A binder for this site on the divalent-cation tolerance protein CutA had to cover nonpolar side chains while accommodating the charged ones beside them. The surface, drawn from helix, strand and a proline-rich tail, mixed valine and tyrosine with glutamate, arginine and lysine, which are costly to remove from water. All structures and binding effects described here were computed, and none was measured.

The target sequence: MAVIAVLTNLPDSETAFNLAREVVHLRLAACANVLAPATSFYRWEGREEQATEVPVLIKSTPECYVRLESAIRKLHPYSLPEIIAWPLEGSPAYLRWVEQECQPEGAAVPKP

The starting nanobody: EVQLVESGGGLVQAGGSLRLSCVASGIDFDSAALAWYRQPPGNERDWVATISRFGPHYADSVKGRFTVSRDNAKNTLYLQMNSLEPEDTATYYCWDYYSEIWGQGTLVTVSS

Structure prediction before any mutation:
């Protein structure tokens, strides 16, 4: 019924490739694009910082979001990873494909 | 300290109804992403339903029979279970995706 984009920034390409591969494998996303490196400017613990990061743009569904976020948090090396989402509009055939590829019932059960 | 405490389980005949409750403390309940899981005897835990800012979502096996809801004033998550079948027999657990805490579970037994 709906499609969302989820963006997260990883510290390097290897971590980004691993995350992208895994969220698609788990059927928590239909597609994950590993983008060109970005320069991030931010404040952290009272200091202005700059880092090179690798953005990963994920296409998923609201039904998958919470489990997708959980998977990203486990795969992400940061203690407070950037994980942001917004609704997508687009071609109907593409959006239907995203909905078909995402299967939230197949997601891993959290360990006790 | 985060705590999730389930209640409302018991013995019920097939076709019957039960409402489970999960009282949460130590979390920001209004913005939480919460779920019900169940563990049938001798089996792994299975996802049942999630409620988050994207609304409620259900496993195919329970759609139309179970309703997840929450009462933010009482910090309580509910699972209304209707048209119960013997296959619904399980220990039901509450899960908070953000704190990653399980409740201790409440047993539901559906007799034929």
């Amino acid at each position: 019924m709906a499609v969302i984009a989820v963006l997260t920034n990883l510290p390097d390409s290897e971590t980004a490739f691993n995350l992208a591969r895994e969220v698609v494998h788990l059927r928590l996303a239909a597609c994950a694009n590993v983008l060109a490196p970005a320069t991030s400017f931010y404040r952290w613990e009272g200091r202005e910082e700059q880092a090179t990061e690798v953005p990963v743009l994920i296409k998923s569904t609201p039904e998958c979001y919470v489990r997708l976020e959980s998977a990203i948090r486990k795969l992400h090396p940061y203690s407070l990873p950037e994980i942001i989402a917004w609704p997508l509009e687009g071609s109907p055939a593409y959006l239907r494909w995203v909905e078909q590829e995402c299967q939230p019932e197949g997601a891993a059960v959290p360990k006790p | 300290e985060v705590q999730l405490v389930e209640s409302g389980g018991g013995l019920v005949q097939a076709g019957g109804s039960l409402r489970l409750s999960c009282v949460a403390s130590g979390i920001d309940f209004d913005s939480a992403a919460l779920a019900w899981y169940r563990q049938p005897p001798g089996n792994e835990r299975d996802w049942v339903a999630t409620i988050s800012r994207f609304g409620p979502h259900y496993a195919d096996s329970v759609k139309g029979r179970f309703t997840v809801s929450r009462d933010n004033a009482k910090n309580t998550l509910y699972l209304q279970m209707n048209s119960l079948e013997p296959e619904d027999t399980a220990t039901y657990y509450c899960w908070d995706y953000y704190s990653e805490i399980w409740g201790q579970g409440t047993l539901v037994t559906v007799s034929s």

Residues were numbered sequentially along each chain, without an antibody numbering scheme. Each design was made from the best so far, called the working design.

The first design put glycine in place of the binder's Ala59 in CDR2, and serine in place of Tyr97 and phenylalanine in place of Tyr98 in CDR3. On the target, Ala59 had touched Glu105, Tyr97 had covered Val66 and Arg67, and Tyr98 had hydrogen-bonded to Glu69 and, through its backbone, Arg73. Versus the working design, the variant was predicted to bind far more weakly. It could not be placed reliably, leaving the cause unresolved.

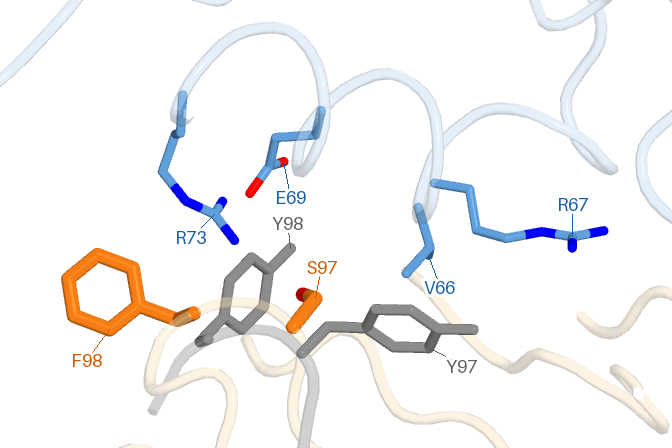
Serine in place of Tyr97 and phenylalanine in place of Tyr98, old side chains gray and new orange, with target Val66, Arg67, Glu69 and Arg73 in blue. Throughout, dashed lines are the polar contacts of just the one model drawn; the description keeps to bonds found in a majority of the models.

Next came tryptophan in place of Tyr58, lysine in place of Ala59 and valine in place of Tyr98. The first two had met target Glu105, Tyr58 only faintly, and the third had held Glu69 and Arg73. These mutations greatly weakened predicted affinity. No dependable structure emerged to show which mattered.

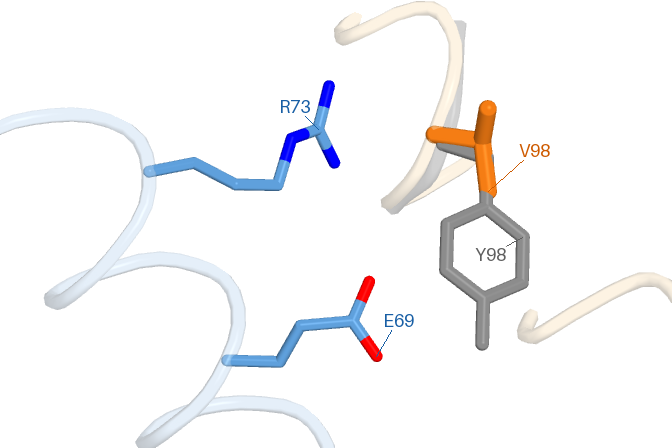
Valine in place of Tyr98, overlaid on the earlier pose, near target Glu69 and Arg73.

Another design combined glutamate in place of His57, asparagine in place of Tyr98 and glutamine in place of Glu100. His57 had rested against target Pro62 and Glu63, while Glu100 had grazed Ser70, Arg73 and Lys74. Computed binding came out far weaker, with no settled arrangement. A new acid beside target Glu63 and the missing ring at 98 were both plausible causes.

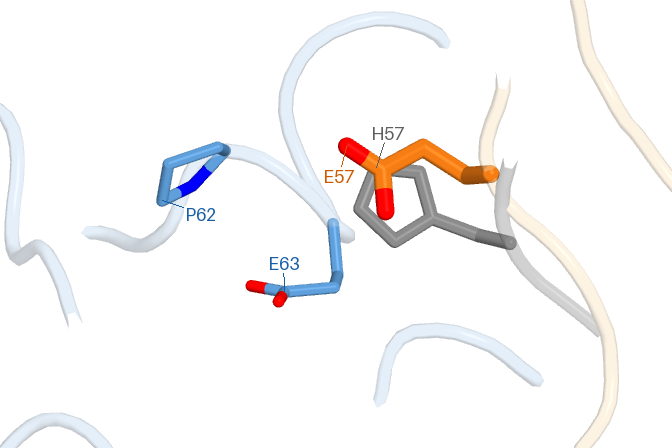
Glutamate in place of His57, beside target Pro62 and Glu63.

Tyrosine in place of Ala59 and histidine in place of Tyr98 again altered the contacts with target Glu105, Glu69 and Arg73. The modelled interface became far weaker, and its geometry was uncertain. Tyrosine may have been too bulky at 59, or histidine too small and polar at 98.

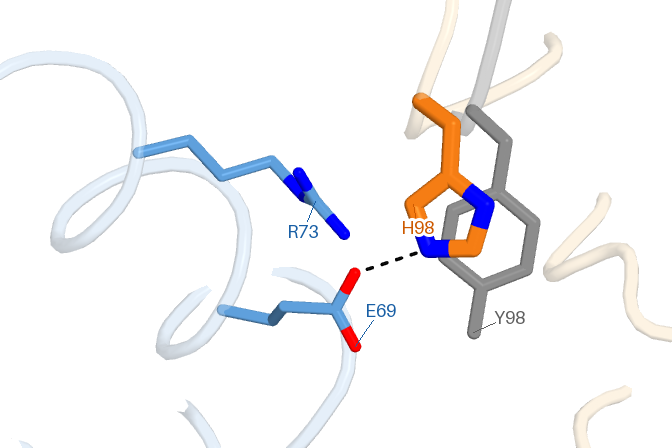
Histidine in place of Tyr98, near target Glu69 and Arg73.

The next design carried threonine in place of Phe54, isoleucine in place of Tyr58 and arginine in place of Tyr97. Phe54 had lain against target Pro62 and Tyr65, and Tyr97 against Val66 and Arg67. Judged against the working design, the set conferred greatly diminished predicted binding. No trustworthy complex resulted, perhaps because two contacting rings were gone and a positive charge now faced target Arg67.

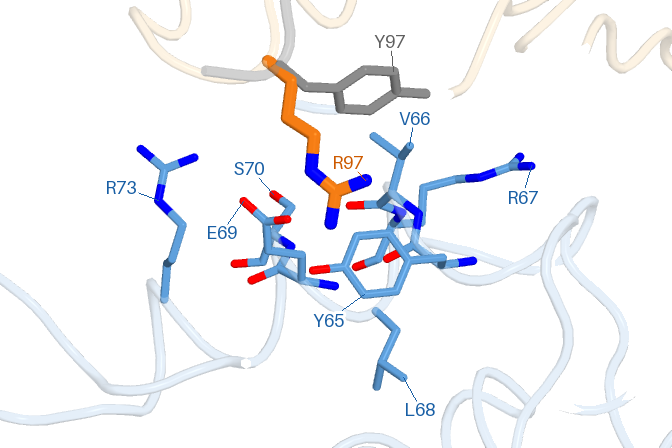
Arginine in place of Tyr97, overlaid on the earlier pose, with target Tyr65 through Ser70 and Arg73.

Phenylalanine in place of Tyr97, alone, removed the hydroxyl from the ring over target Val66 and Arg67. The variant and the working design were predicted to bind about equally. The ring kept both contacts, and its backbone hydrogen-bonded to target Arg73. The hydroxyl thus seemed dispensable, but the mutation was not carried forward.

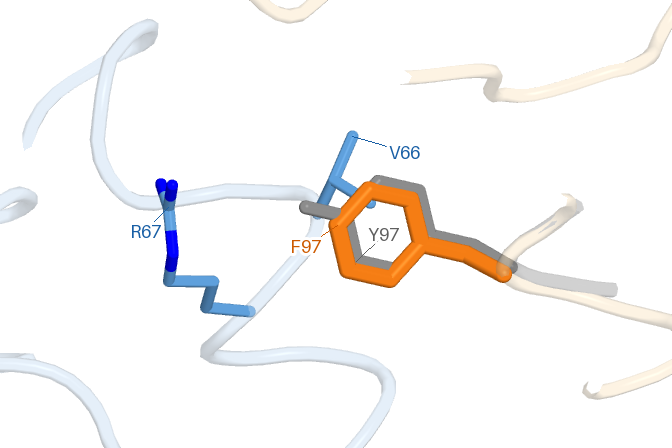
Phenylalanine in place of Tyr97, with target Val66 and Arg67.

Aspartate in place of Tyr98 changed only the residue that had engaged target Glu69 and Arg73. This weakened predicted affinity. New contacts could not be assigned with confidence, but a short carboxylate would lose the ring's packing and might repel Glu69. The starting sequence remained the working design.

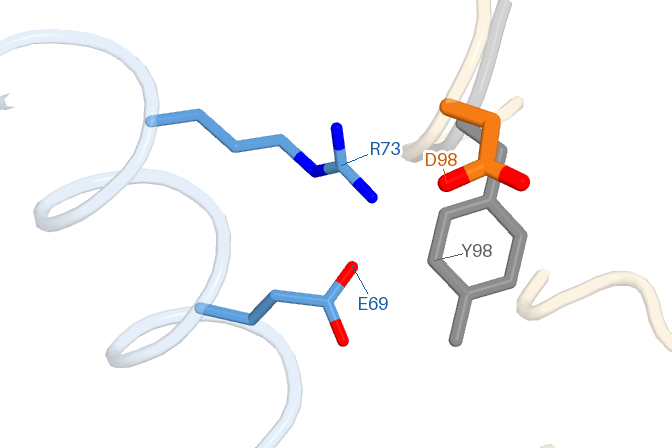
Aspartate in place of Tyr98, near target Glu69 and Arg73.

Tryptophan in place of Tyr97 was then paired with phenylalanine in place of Tyr98, changing both rings along target Val66, Arg67, Glu69 and Arg73. Computed binding came out stronger, and this became the working design. Trp97 kept the old contacts, reached target Ser70 and Pro110, and made a backbone hydrogen bond to Ser70. Phe98 lay against target Glu69, Ser70 and Arg73 without the former hydrogen bonds.

Elsewhere, binder Trp47 met target Gly106, binder Phe54 met target Ala85, and binder Thr50 hydrogen-bonded to target Glu105. Binder Asp60 lost both its backbone bond to Glu105 and its unfavorable closeness to that like charge. The larger indole probably helped by bridging helix and tail, although neither mutation was isolated.

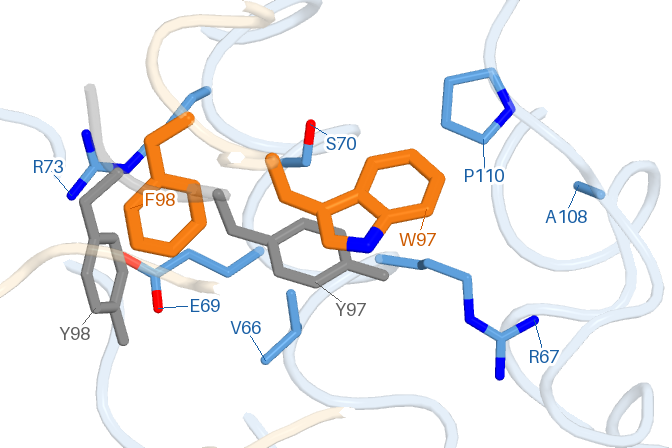
Tryptophan in place of Tyr97 and phenylalanine in place of Tyr98, with target Val66, Arg67, Glu69, Ser70, Arg73 and Pro110.

The following design had glycine in place of Ala33 in CDR1, asparagine in place of His57 and asparagine in place of Ser99. Ala33 had touched target Val66, His57 had touched Pro62 and Glu63, and Ser99 had no lasting partner. The modelled interface became stronger, and all three mutations were kept. Asn57 retained target Glu63 and hydrogen-bonded to Glu105, while Asn99 stayed free. Gly33 only brushed target Val66, which binder Thr50 now contacted. The new bond or this repacking could have explained the gain.

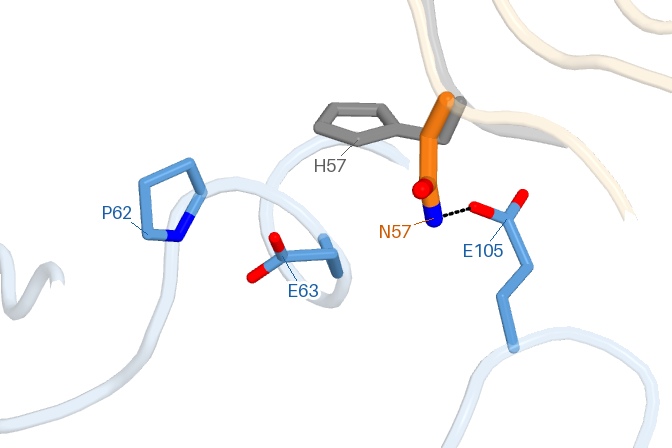
Asparagine in place of His57, with target Pro62, Glu63 and Glu105.

Leucine in place of Trp97 changed the side chain spanning target Val66, Arg67, Ser70 and Pro110. Against the working design, it conferred greatly diminished predicted binding. The binder found no convincing placement, suggesting that nonpolar character was insufficient without a broad, flat ring.

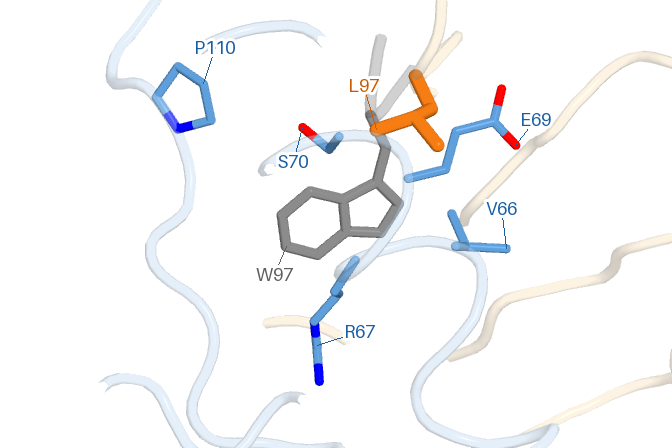
Leucine in place of Trp97, with target Val66, Arg67, Ser70 and Pro110.

Arginine in place of Trp95 altered a CDR3 residue lying against target Pro110. The variant was expected to bind more weakly than the working design. Arg95 still reached that proline, and binder Trp102 gained tail contacts, but binder Tyr37 lost Pro110, Trp47 lost Gly106, and Thr50 lost its bond to Glu105. The indole may have helped seat the tail for its neighbors.

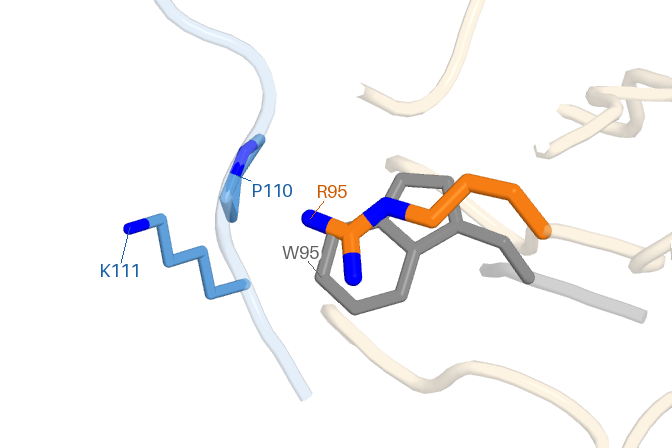
Arginine in place of Trp95, beside target Pro110 and Lys111.

Tyrosine in place of Gly33 came with leucine in place of Phe98. The glycine had scarcely reached target Val66, whereas the phenylalanine had covered Val66, Glu69, Ser70 and Arg73. Computed binding came out far weaker. Tyr33 touched target Val66 and hydrogen-bonded to Glu69, but Leu98 kept only Ser70 and Arg73, and binder Trp97 and Thr50 lost their hydrogen bonds. The added contacts apparently could not repay the disturbance around them.

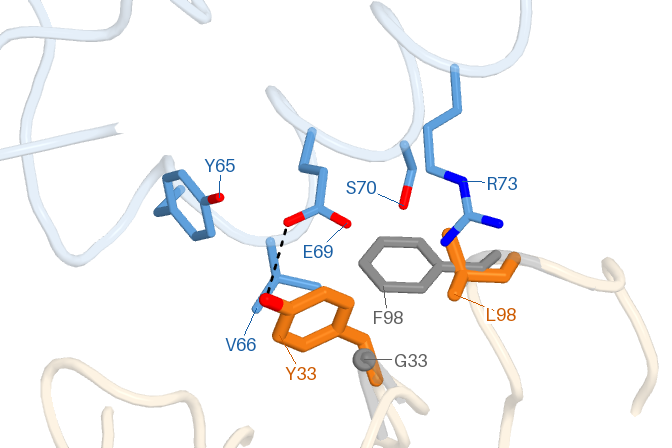
Leucine in place of Phe98 and tyrosine in place of Gly33, with target Val66, Glu69, Ser70 and Arg73.

Methionine in place of Trp95, lysine in place of Trp97 and glutamate in place of Phe98 changed the CDR3 rings facing the target's helix and Pro110. The modelled interface became far weaker, with no reliable geometry. Flexible side chains, two of them charged, probably could not reproduce the aromatic surface.

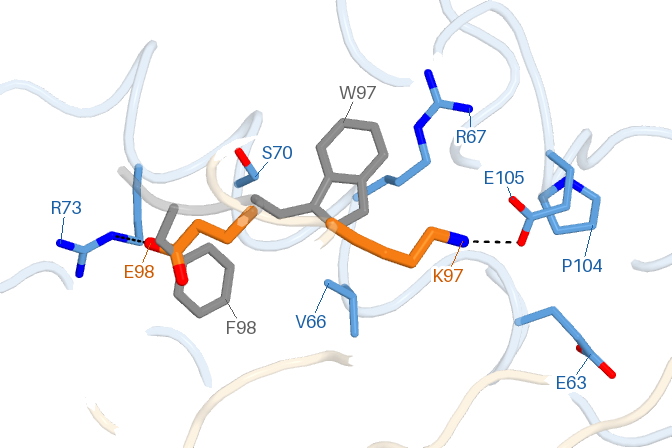
Lysine in place of Trp97 and glutamate in place of Phe98, with target Val66, Arg67, Ser70 and Arg73.

Another design used valine in place of Thr50, valine in place of Phe98 and aspartate in place of Glu100. Thr50 had touched target Val66 and bonded to Glu105, Phe98 had covered the helix, and Glu100 had formed a salt bridge with target Lys74. Together they conferred much poorer predicted binding than the working design. The contacts were uncertain, but a lost hydroxyl, a lost ring and a shorter acid could each have contributed.

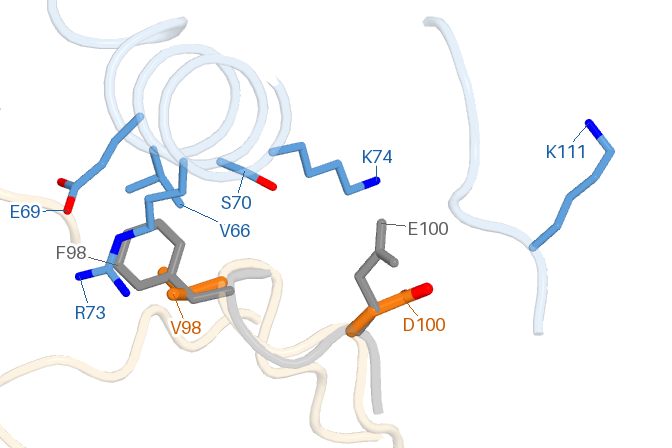
Valine in place of Phe98 and aspartate in place of Glu100, overlaid on the earlier pose, with target Glu69, Ser70, Arg73 and Lys74.

Alanine in place of Gly33 and tyrosine in place of Trp97 restored two starting residues near target Val66, where the tryptophan had also reached Arg67, Ser70 and Pro110. The variant was predicted to bind far more weakly than the working design. Ala33 regained Val66, and Tyr97 held the helix but missed Pro110. Binder Trp47 lost target Gly106, and Thr50 its bond to Glu105. This fitted a bridging role for tryptophan, though alanine may have shared responsibility.

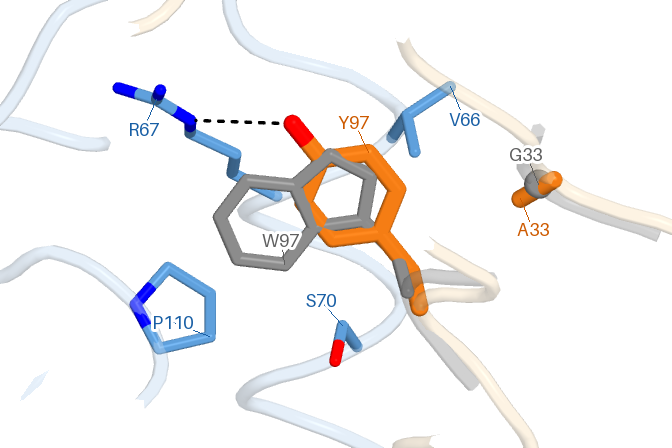
Tyrosine in place of Trp97 and alanine in place of Gly33, with target Val66, Arg67, Ser70 and Pro110.

Isoleucine in place of Arg53 changed a CDR2 residue with no persistent target contact. The mutation improved predicted affinity and joined the working design. Ile53 settled against target Tyr65, probably extending the nonpolar patch already covered by binder Phe54.

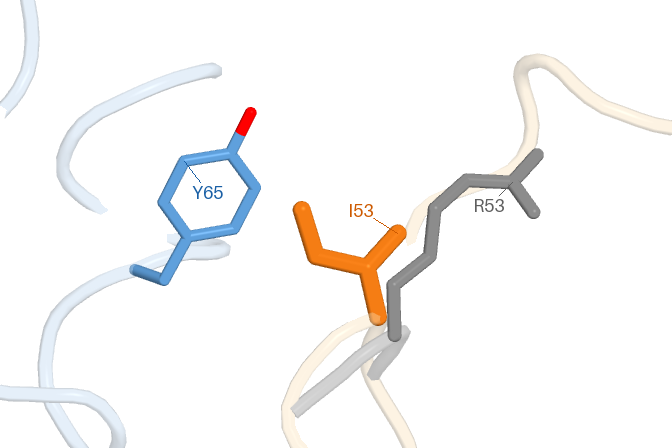
Isoleucine in place of Arg53, beside target Tyr65.

Threonine in place of Ser31 accompanied serine in place of Phe54. Ser31 had grazed target Arg73, while Phe54 had sat among target Ile4, Pro62, Tyr65 and Ala85. Computed binding came out far weaker. Thr31 remained marginal, Ser54 kept only Tyr65, and binder Ile53 lost that tyrosine. Binder Asn57 traded its bond to target Glu105 for one to the Pro62 backbone. Loss of the ring seemed the likelier cause.

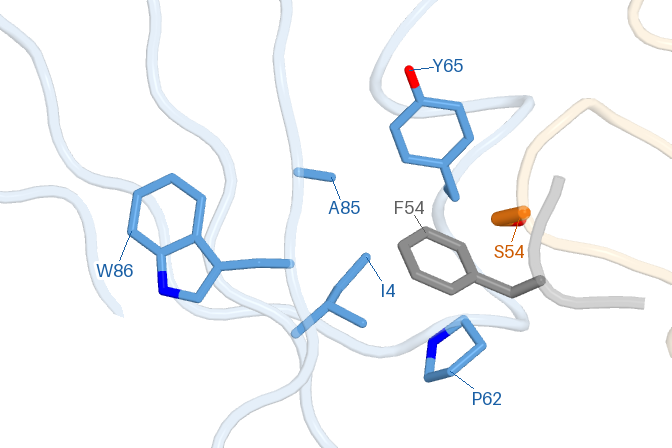
Serine in place of Phe54, with target Ile4, Pro62, Tyr65, Ala85 and Trp86.

Proline in place of Ser52 altered a CDR2 residue only lightly touching target Pro62 and Val66. Modelled binding came out far weaker than for the working design. The contacts were unchanged and did not explain the result; proline may have strained the loop's backbone.

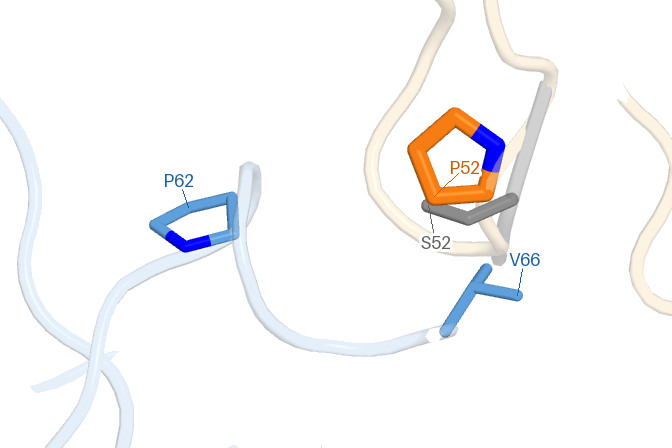
Proline in place of Ser52, near target Pro62 and Val66.

The best design overall carried Gly33, Ile53, Asn57, Trp97, Phe98 and Asn99. It was predicted to bind far better than the start, through a confidently modelled interface.

Its sequence: EVQLVESGGGLVQAGGSLRLSCVASGIDFDSAGLAWYRQPPGNERDWVATISIFGPNYADSVKGRFTVSRDNAKNTLYLQMNSLEPEDTATYYCWDWFNEIWGQGTLVTVSS

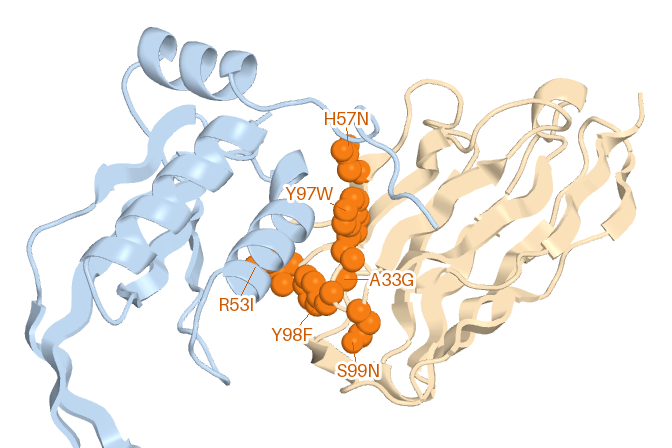
The final complex, target pale blue and binder pale orange, with side chains that differ from the start as orange spheres.

The predictions favored aromatic residues in CDR3. Binder position 97 did best with tryptophan, spanning target Val66, Arg67, Ser70 and Pro110, while 98 accepted phenylalanine or tyrosine along Glu69 and Arg73. Binder Trp95 and framework Tyr37, Trp47 and Trp102 held the target's tail. In CDR2, nonpolar Ile53 and Phe54 suited the patch around target Tyr65. Polar partners completed the interface, with binder Thr50 and Asn57 bonding to target Glu105 and binder Glu100 pairing with target Lys74, although none was tested alone.

The predictions also leaned toward a small residue at binder position 33. They disfavored proline at 52, arginine at 95, and designs that exchanged the rings at 54, 97 or 98 for aliphatic, small polar or charged side chains.